Researcher: The target is a phage tail assembly protein from Moraxellaceae, with this sequence: MSNQNQNTANPTHLVAEQLNTHTMIVLKFPIKNGLGETVSELKMRRAKVGDLRTVGQMKNEMEQELALFACLTGLVPEDLDLLDTADYKQIQDTFRKFSE

The starting nanobody, numbered sequentially along its chain, is: EVQLVESGGGLVQAGGSLRLSCAASGFTFGDSNMGWYRQAPGKQRVVVASISFIGNTYYPDSVKGRFTISRDNAKNTVYLQMNSLKPEDTAVYYCAKENLLRKWLIHWGQGTQVTVSS

Backbone model:
Amino acid sequence: MSNQNQNTANPTHLVAEQLNTHTMIVLKFPIKNGLGETVSELKMRRAKVGDLRTVGQMKNEMEQELALFACLTGLVPEDLDLLDTADYKQIQDTFRKFSE
Amino acid sequence: EVQLVESGGGLVQAGGSLRLSCAASGFTFGDSNMGWYRQAPGKQRVVVASISFIGNTYYPDSVKGRFTISRDNAKNTVYLQMNSLKPEDTAVYYCAKENLLRKWLIHWGQGTQVTVSS
Repeated sequence: MSNQNQNTANPTHLVAEQLNTHTMIVLKFPIKNGLGETVSELKMRRAKVGDLRTVGQMKNEMEQELALFACLTGLVPEDLDLLDTADYKQIQDTFRKFSE
Repeated sequence: EVQLVESGGGLVQAGGSLRLSCAASGFTFGDSNMGWYRQAPGKQRVVVASISFIGNTYYPDSVKGRFTISRDNAKNTVYLQMNSLKPEDTAVYYCAKENLLRKWLIHWGQGTQVTVSS
């Protein structure tokens, strides 16, 4: 979650609260992230065209997939590498449903 | 250039088995999601098995339990073991290099005919 309040002098600054559009994924095998926090679930948002454009500049399709999923789940790439493959499958399956 | 060469198709009696092979070249095989699709006359090409770069598999209900996809990254080869074959499995089977993010960029082999007789 990013805070977009940047000390503007404009009192009509709108802070749009994003409706919860995330899909919750409960990890079968929790991980510890780079901050030492235990992660037992992921909130995965839907992909937007801009996300696909951003990762599409990378060299190969595996790297594109990993980068996209890190972005959509809010993990840093290094923490994504810690996931059990069964949990990675949950992310892949969720993404497949987004394109339906 | 991506090349996918299927083999192992043929005529088999209902209840029988066939194993399809797909030799792949022109890309980093171990980094790629691979699949098998089939197309019966007059119908759309549909997935019958997928295997991701980490080994996770997917099967539609119509073949689950009968078909098994596998890969050998050392040989750049993907396989489809088809058991308990039924006449409705008759189709041209295509090896595919899948793109989960961009499904319109699937690369196809030439196809191999599988015919299941009663």

Modeller: Every structure and binding effect discussed here is computed rather than measured.

Researcher: The first mutant carries D31L, K97H and R102L. Binder D31 rests on target M62, K97 forms a salt bridge with target E61, and R102 hydrogen-bonds to the target's Q64 and L52 backbone. Keep or toss?

Modeller: Toss; predicted binding worsens. No reliable pose emerges. Giving up the salt bridge and arginine's hydrogen bonds is a plausible cost, but the three effects cannot be separated.

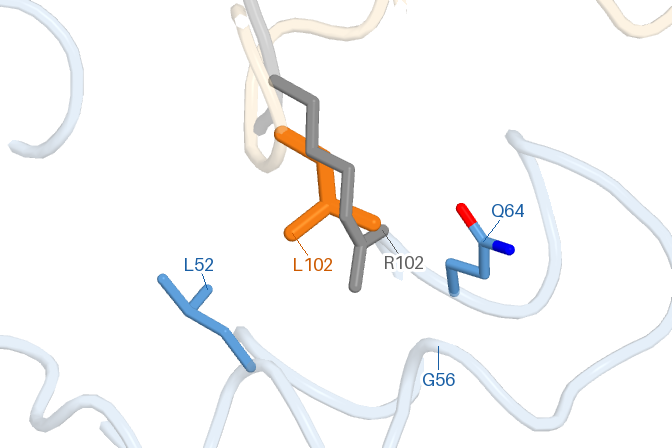
Binder R102L is shown with the old side chain gray, the new one orange, and target L52, G56 and Q64 blue. Each close-up shows one of several predicted models, with close polar atoms joined by dashes; the text goes by what most predictions agree on, which may be fewer bonds.

Researcher: Binder D31 touches target M62, while F53 lies against target M62, L66 and Y88. True or false: D31W with F53L would boost affinity.

Modeller: False; predicted affinity falls sharply, and the binder's placement is uncertain. Leucine may cover too little of that hydrophobic patch, or tryptophan may crowd its edge.

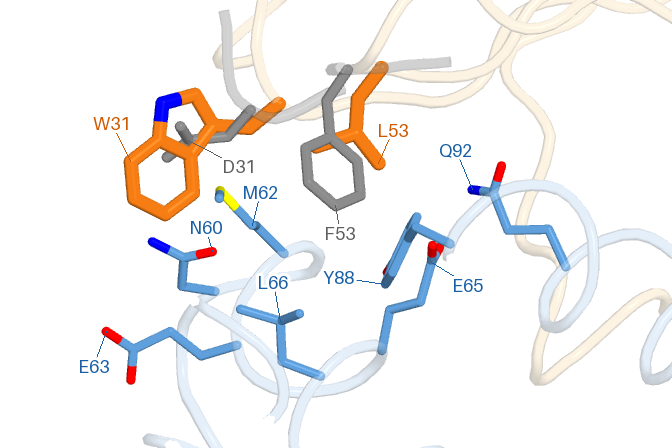
Binder F53L and D31W appear with target residues including M62, L66 and Y88.

Researcher: Binder L101 nestles among target L52, Q64, E65, L68 and F95. Is L101Q, combined with F53L at the aromatic contact, an improvement?

Modeller: No, a large predicted step backward, with no trustworthy pose. Glutamine probably suits the leucine and phenylalanine neighbours poorly, although F53L could also be responsible.

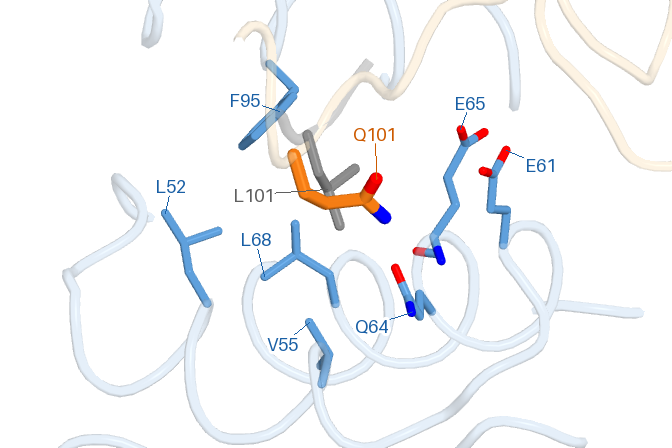
Binder L101Q is drawn among target L52, Q64, E65, L68 and F95.

Researcher: Binder N56 hydrogen-bonds to the target's T85 backbone and touches its K89. Binder L100 contacts target F69, Q92, F95 and R96. How do N56F and L100E alter recognition?

Modeller: Predicted recognition becomes far worse, leaving no dependable complex to inspect. Phenylalanine cannot supply that hydrogen bond, and burying glutamate beside two aromatic rings is likely costly.

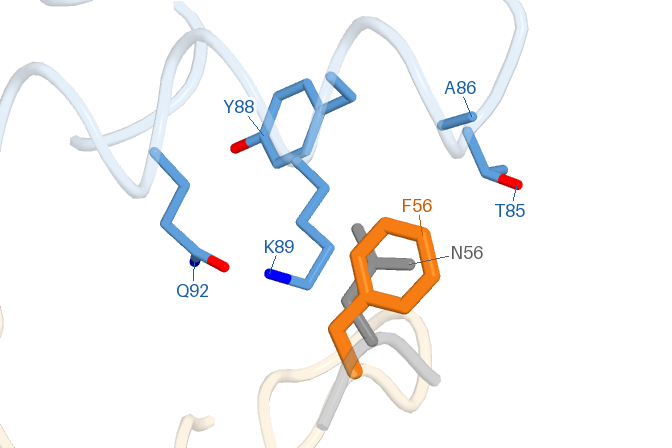
Binder N56F is shown near target T85, Y88 and K89.

Researcher: Binder G30 has no consistent target contact, and N33 hydrogen-bonds to target E65. Do G30S and N33R strengthen or weaken the complex?

Modeller: They are predicted to weaken it, and the pose is unresolved. Arginine complements glutamate in charge, but may be too long for the space asparagine occupies.

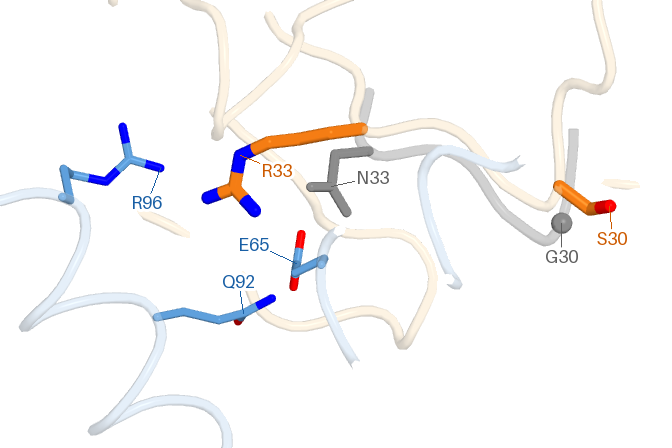
Binder N33R and G30S appear with target E65, Q92 and R96.

Researcher: Now G30S, at that noncontacting position, comes with L101I, at the leucine lodged between target L52, L68 and F95. Keep or toss?

Modeller: Either; predicted binding is about the same, so the starting design stays. Binder S30 makes no lasting contact, while I101 retains target Q64, E65, L68 and F95 but loses L52. This site seems to accept either aliphatic shape.

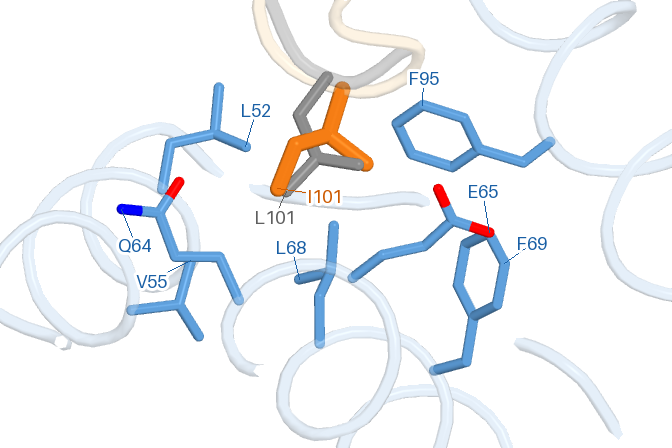
Binder L101I is shown among target L52, Q64, E65, L68 and F95.

Researcher: Binder N99 hydrogen-bonds to target E61, and binder L100 and L101 both touch target F95. True or false: N99S, L100N and L101F would boost affinity.

Modeller: False; expected affinity goes down, with no convincing pose. A shorter hydrogen-bond donor, a polar replacement for leucine and a bulky ring could each disturb the fit of CDR3.

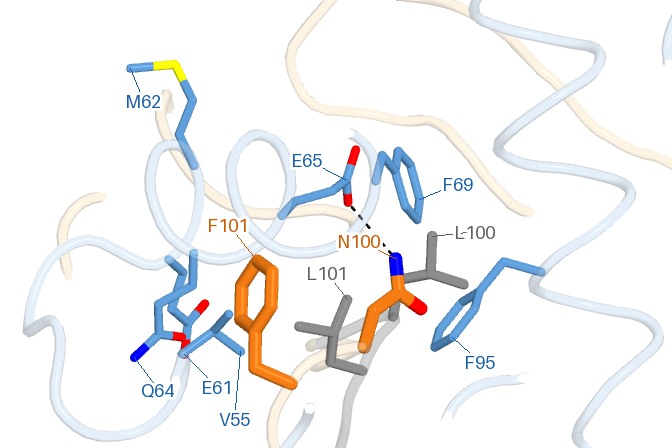
Binder L101F and L100N appear with target residues including E65, F69 and F95.

Researcher: In CDR2, S52 grazes target Q92, F53 covers target M62, L66 and Y88, and I54 touches target T85 and Y88. Is the mutant with S52N, F53W and I54V an improvement?

Modeller: Yes, a predicted improvement, and it becomes the best design so far. Binder N52 lies against target Q92 and hydrogen-bonds to it. W53 keeps the hydrophobic contacts and adds a hydrogen bond to target Y88, while V54 touches only target T85. Binder L100 gains target E65, and the binder's T57 backbone loses its bond to target K89. The new hydrogen bonds may outweigh the losses, though no mutation earns sole credit.

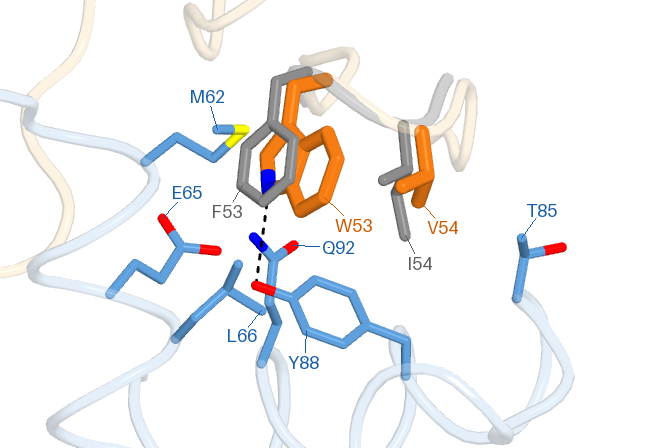
Binder F53W and I54V are shown with target M62, L66, T85 and Y88.

Researcher: In that design, N33 bonds to target E65, and Y58 has no stable contact. How do N33Y and Y58N alter recognition?

Modeller: Modelled recognition worsens. Binder Y33 hydrogen-bonds to target E65 and Q92, and N58 brushes target K89, D93 and R96. However, binder W53 loses its bond to target Y88, and L100 loses target E65 and F69. The larger residue at 33 may displace its neighbours.

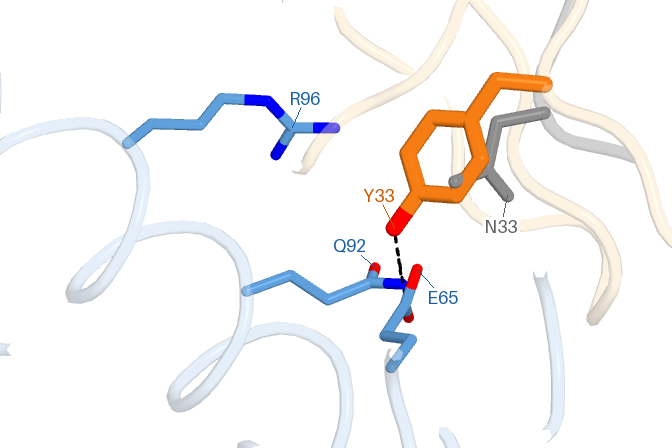
Binder N33Y is drawn beside target E65, Q92 and R96.

Researcher: Binder D31 now bonds to target N60 and touches target M62, while W53 spans target M62, L66 and Y88. Do D31W and W53V strengthen or weaken the complex?

Modeller: They greatly weaken it in the prediction, and no credible pose remains. Valine probably leaves the hydrophobic patch underfilled, though D31W may contribute too.

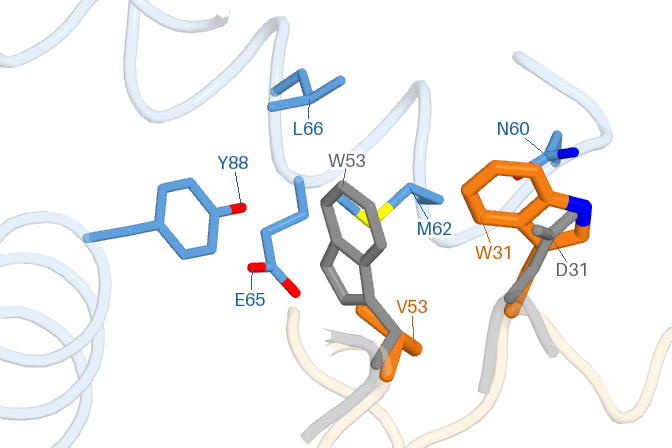
Binder W53V and D31W appear with target N60, M62, L66 and Y88.

Researcher: D31E changes that same partner of target N60 and M62, and V54N changes the valine against target T85. Keep or toss the pair?

Modeller: Toss; computed binding worsens. Binder E31 keeps target M62 but loses the N60 bond, while N54 touches target Y88 and bonds to target Q92. Other contacts form with target K89 and R96, yet binder W53 loses its hydrogen bond and L100 leaves target Q92 and R96. The additions apparently do not repay those losses.

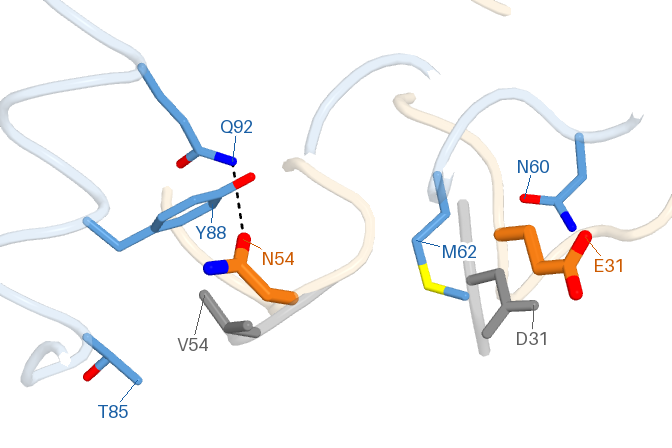
Binder D31E and V54N are shown with target N60, M62, T85, Y88 and Q92.

Researcher: Binder N56 still engages the target's T85 backbone and K89, while R102 now only skims target G56 and Q64. True or false: N56R with R102L would boost affinity.

Modeller: False; predicted affinity drops steeply, without a reliable pose. Arginine at 56 may be too long for the backbone bond and may repel target K89, but R102L cannot be ruled out.

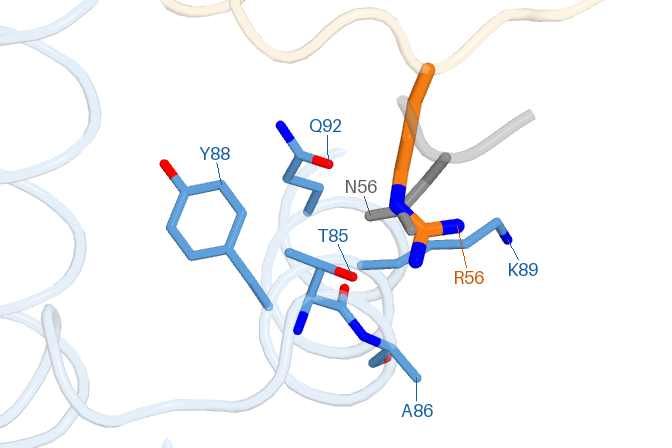
Binder N56R is drawn near target T85, Y88 and K89.

Researcher: Neither S32 nor Y58 of the binder touches the target consistently. Does S32N with Y58N improve on the best design so far?

Modeller: Yes, it is predicted to, and both mutations carry forward. Binder N58 hydrogen-bonds to target K89 and D93, and N32 lightly touches target E61, although L100 loses target F69. A small amide seems to suit that charged helix surface, which suggests N33Y was the liability in the earlier pairing with Y58N.

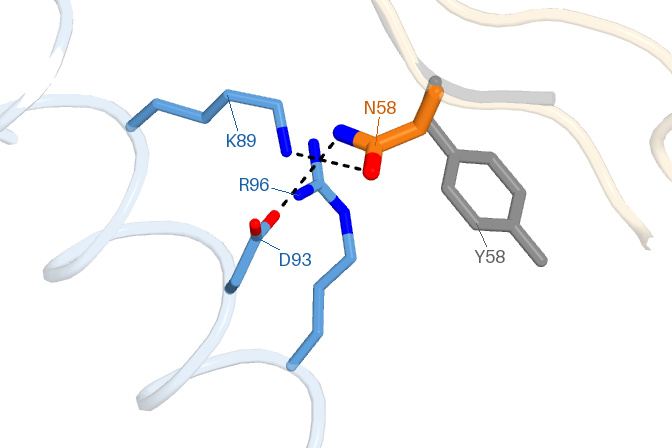
Binder Y58N appears beside target K89, D93 and R96.

Researcher: Binder L101 still contacts target L52, Q64, E65, L68 and F95, and K103 just reaches target R96 and S99. How do L101I and K103P alter recognition?

Modeller: Predicted recognition improves, making this the best design so far. Binder I101 touches target Q64, L68 and F95, P103 has no persistent contact, and L100 regains target F69. Since L101I looked neutral alongside G30S, proline may be helping, by stiffening the loop or removing a positive charge near target R96. Its effect is not isolated, though.

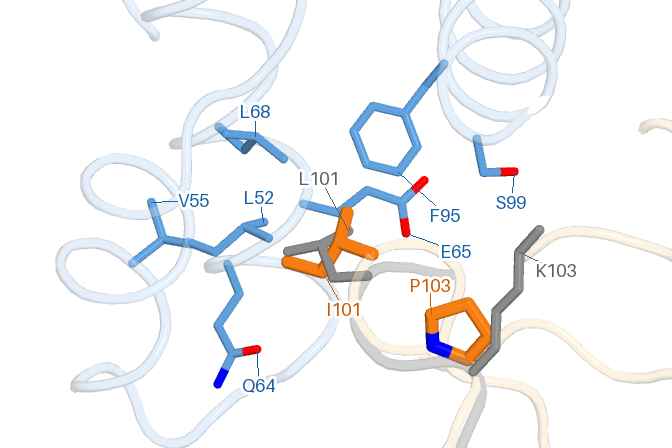
Binder L101I and K103P are shown with target residues including Q64, L68, F95 and S99.

Researcher: Binder N32 and E98 both graze target E61, and I101 sits against target Q64, L68 and F95. Do N32S, E98D and I101L strengthen or weaken the complex?

Modeller: Neither appreciably, by the prediction, so they are not adopted. Binder S32 loses its faint contact, D98 still grazes target E61, and L101 recovers target L52 and E65. Leucine and isoleucine again look interchangeable.

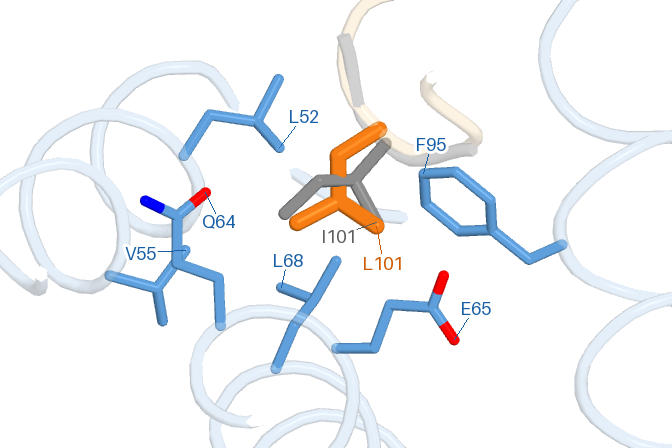
Binder I101L is drawn among target L52, Q64, E65, L68 and F95.

Researcher: Binder N33 retains its bond to target E65, and G55 has no regular partner. N33Y with G55D: keep or toss?

Modeller: Toss; predicted binding worsens. Binder Y33 presses against target E65 and Q92 and bonds to both, while D55 makes no stable contact. The hydrogen bonds from binder D31 to target N60 and from W53 to target Y88 disappear. Both tyrosine mutants lose the latter, again suggesting crowding, though G55D may share the blame.

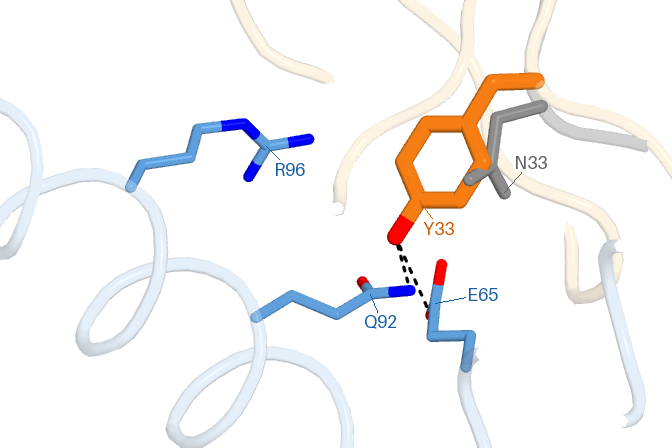
Binder N33Y appears with target E65, Q92 and R96.

Researcher: Binder G55 and L105 both lack lasting target contacts. True or false: G55D with L105E would boost affinity.

Modeller: False; modelled affinity goes down. Binder D55 still finds no partner, and E105 brings a negative charge close to target E61. Repulsion is a likely cost, and losing glycine's flexibility at 55 may be another.

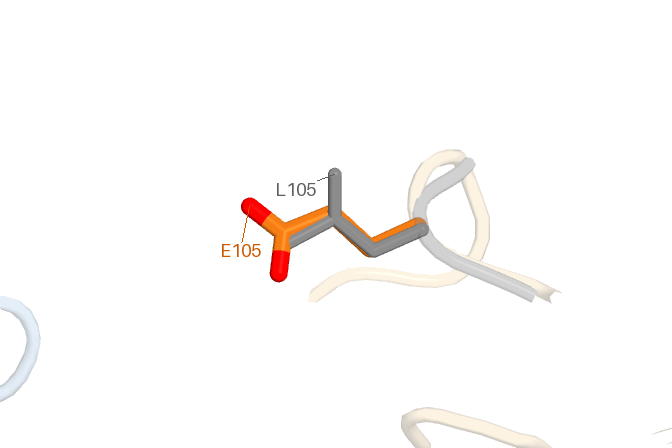
Binder L105E is shown with no target residue close enough to be drawn.

Researcher: Which design is best overall?

Modeller: The one carrying S32N, S52N, F53W, I54V, Y58N, L101I and K103P: EVQLVESGGGLVQAGGSLRLSCAASGFTFGDNNMGWYRQAPGKQRVVVASINWVGNTNYPDSVKGRFTISRDNAKNTVYLQMNSLKPEDTAVYYCAKENLIRPWLIHWGQGTQVTVSS

Its predicted binding is far better than the starting design's, with moderate confidence in the modelled interface.

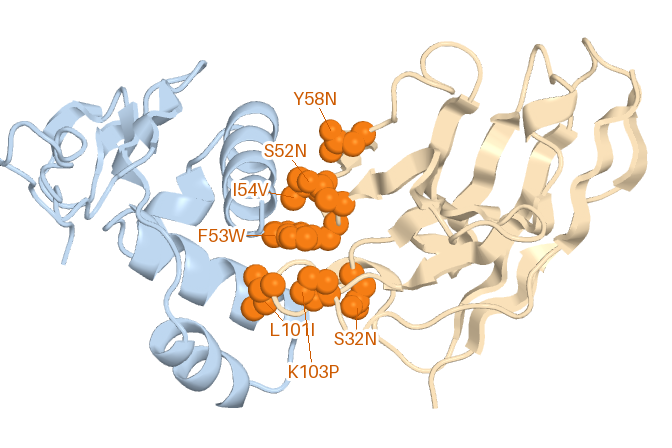
The whole final complex shows the target in pale blue, the binder in pale orange, and side chains that differ from the start as orange spheres.

Researcher: What does this target want from a binder?

Modeller: The predictions favor three hydrophobic anchors: a large aromatic at binder position 53 against target M62, L66 and Y88, leucine at 100 against target F69 and F95, and leucine or isoleucine at 101 against target L68 and F95.

Around these, they favor compact polar side chains. Binder D31 pairs with target N60, N33 with target E65, N52 with target Q92, and N56 and N58 with target K89. Binder K97 supplies a positive charge for target E61, V54 covers target T85, and proline suits position 103.

They argue against shrinking 53, making 100 or 101 polar, putting bulky residues at 31, 33 or 56, or adding negative charge near target E61. These warnings are inferred from combined mutations. Extra hydrogen bonds appear to be a poor trade when they disturb the aromatic anchor.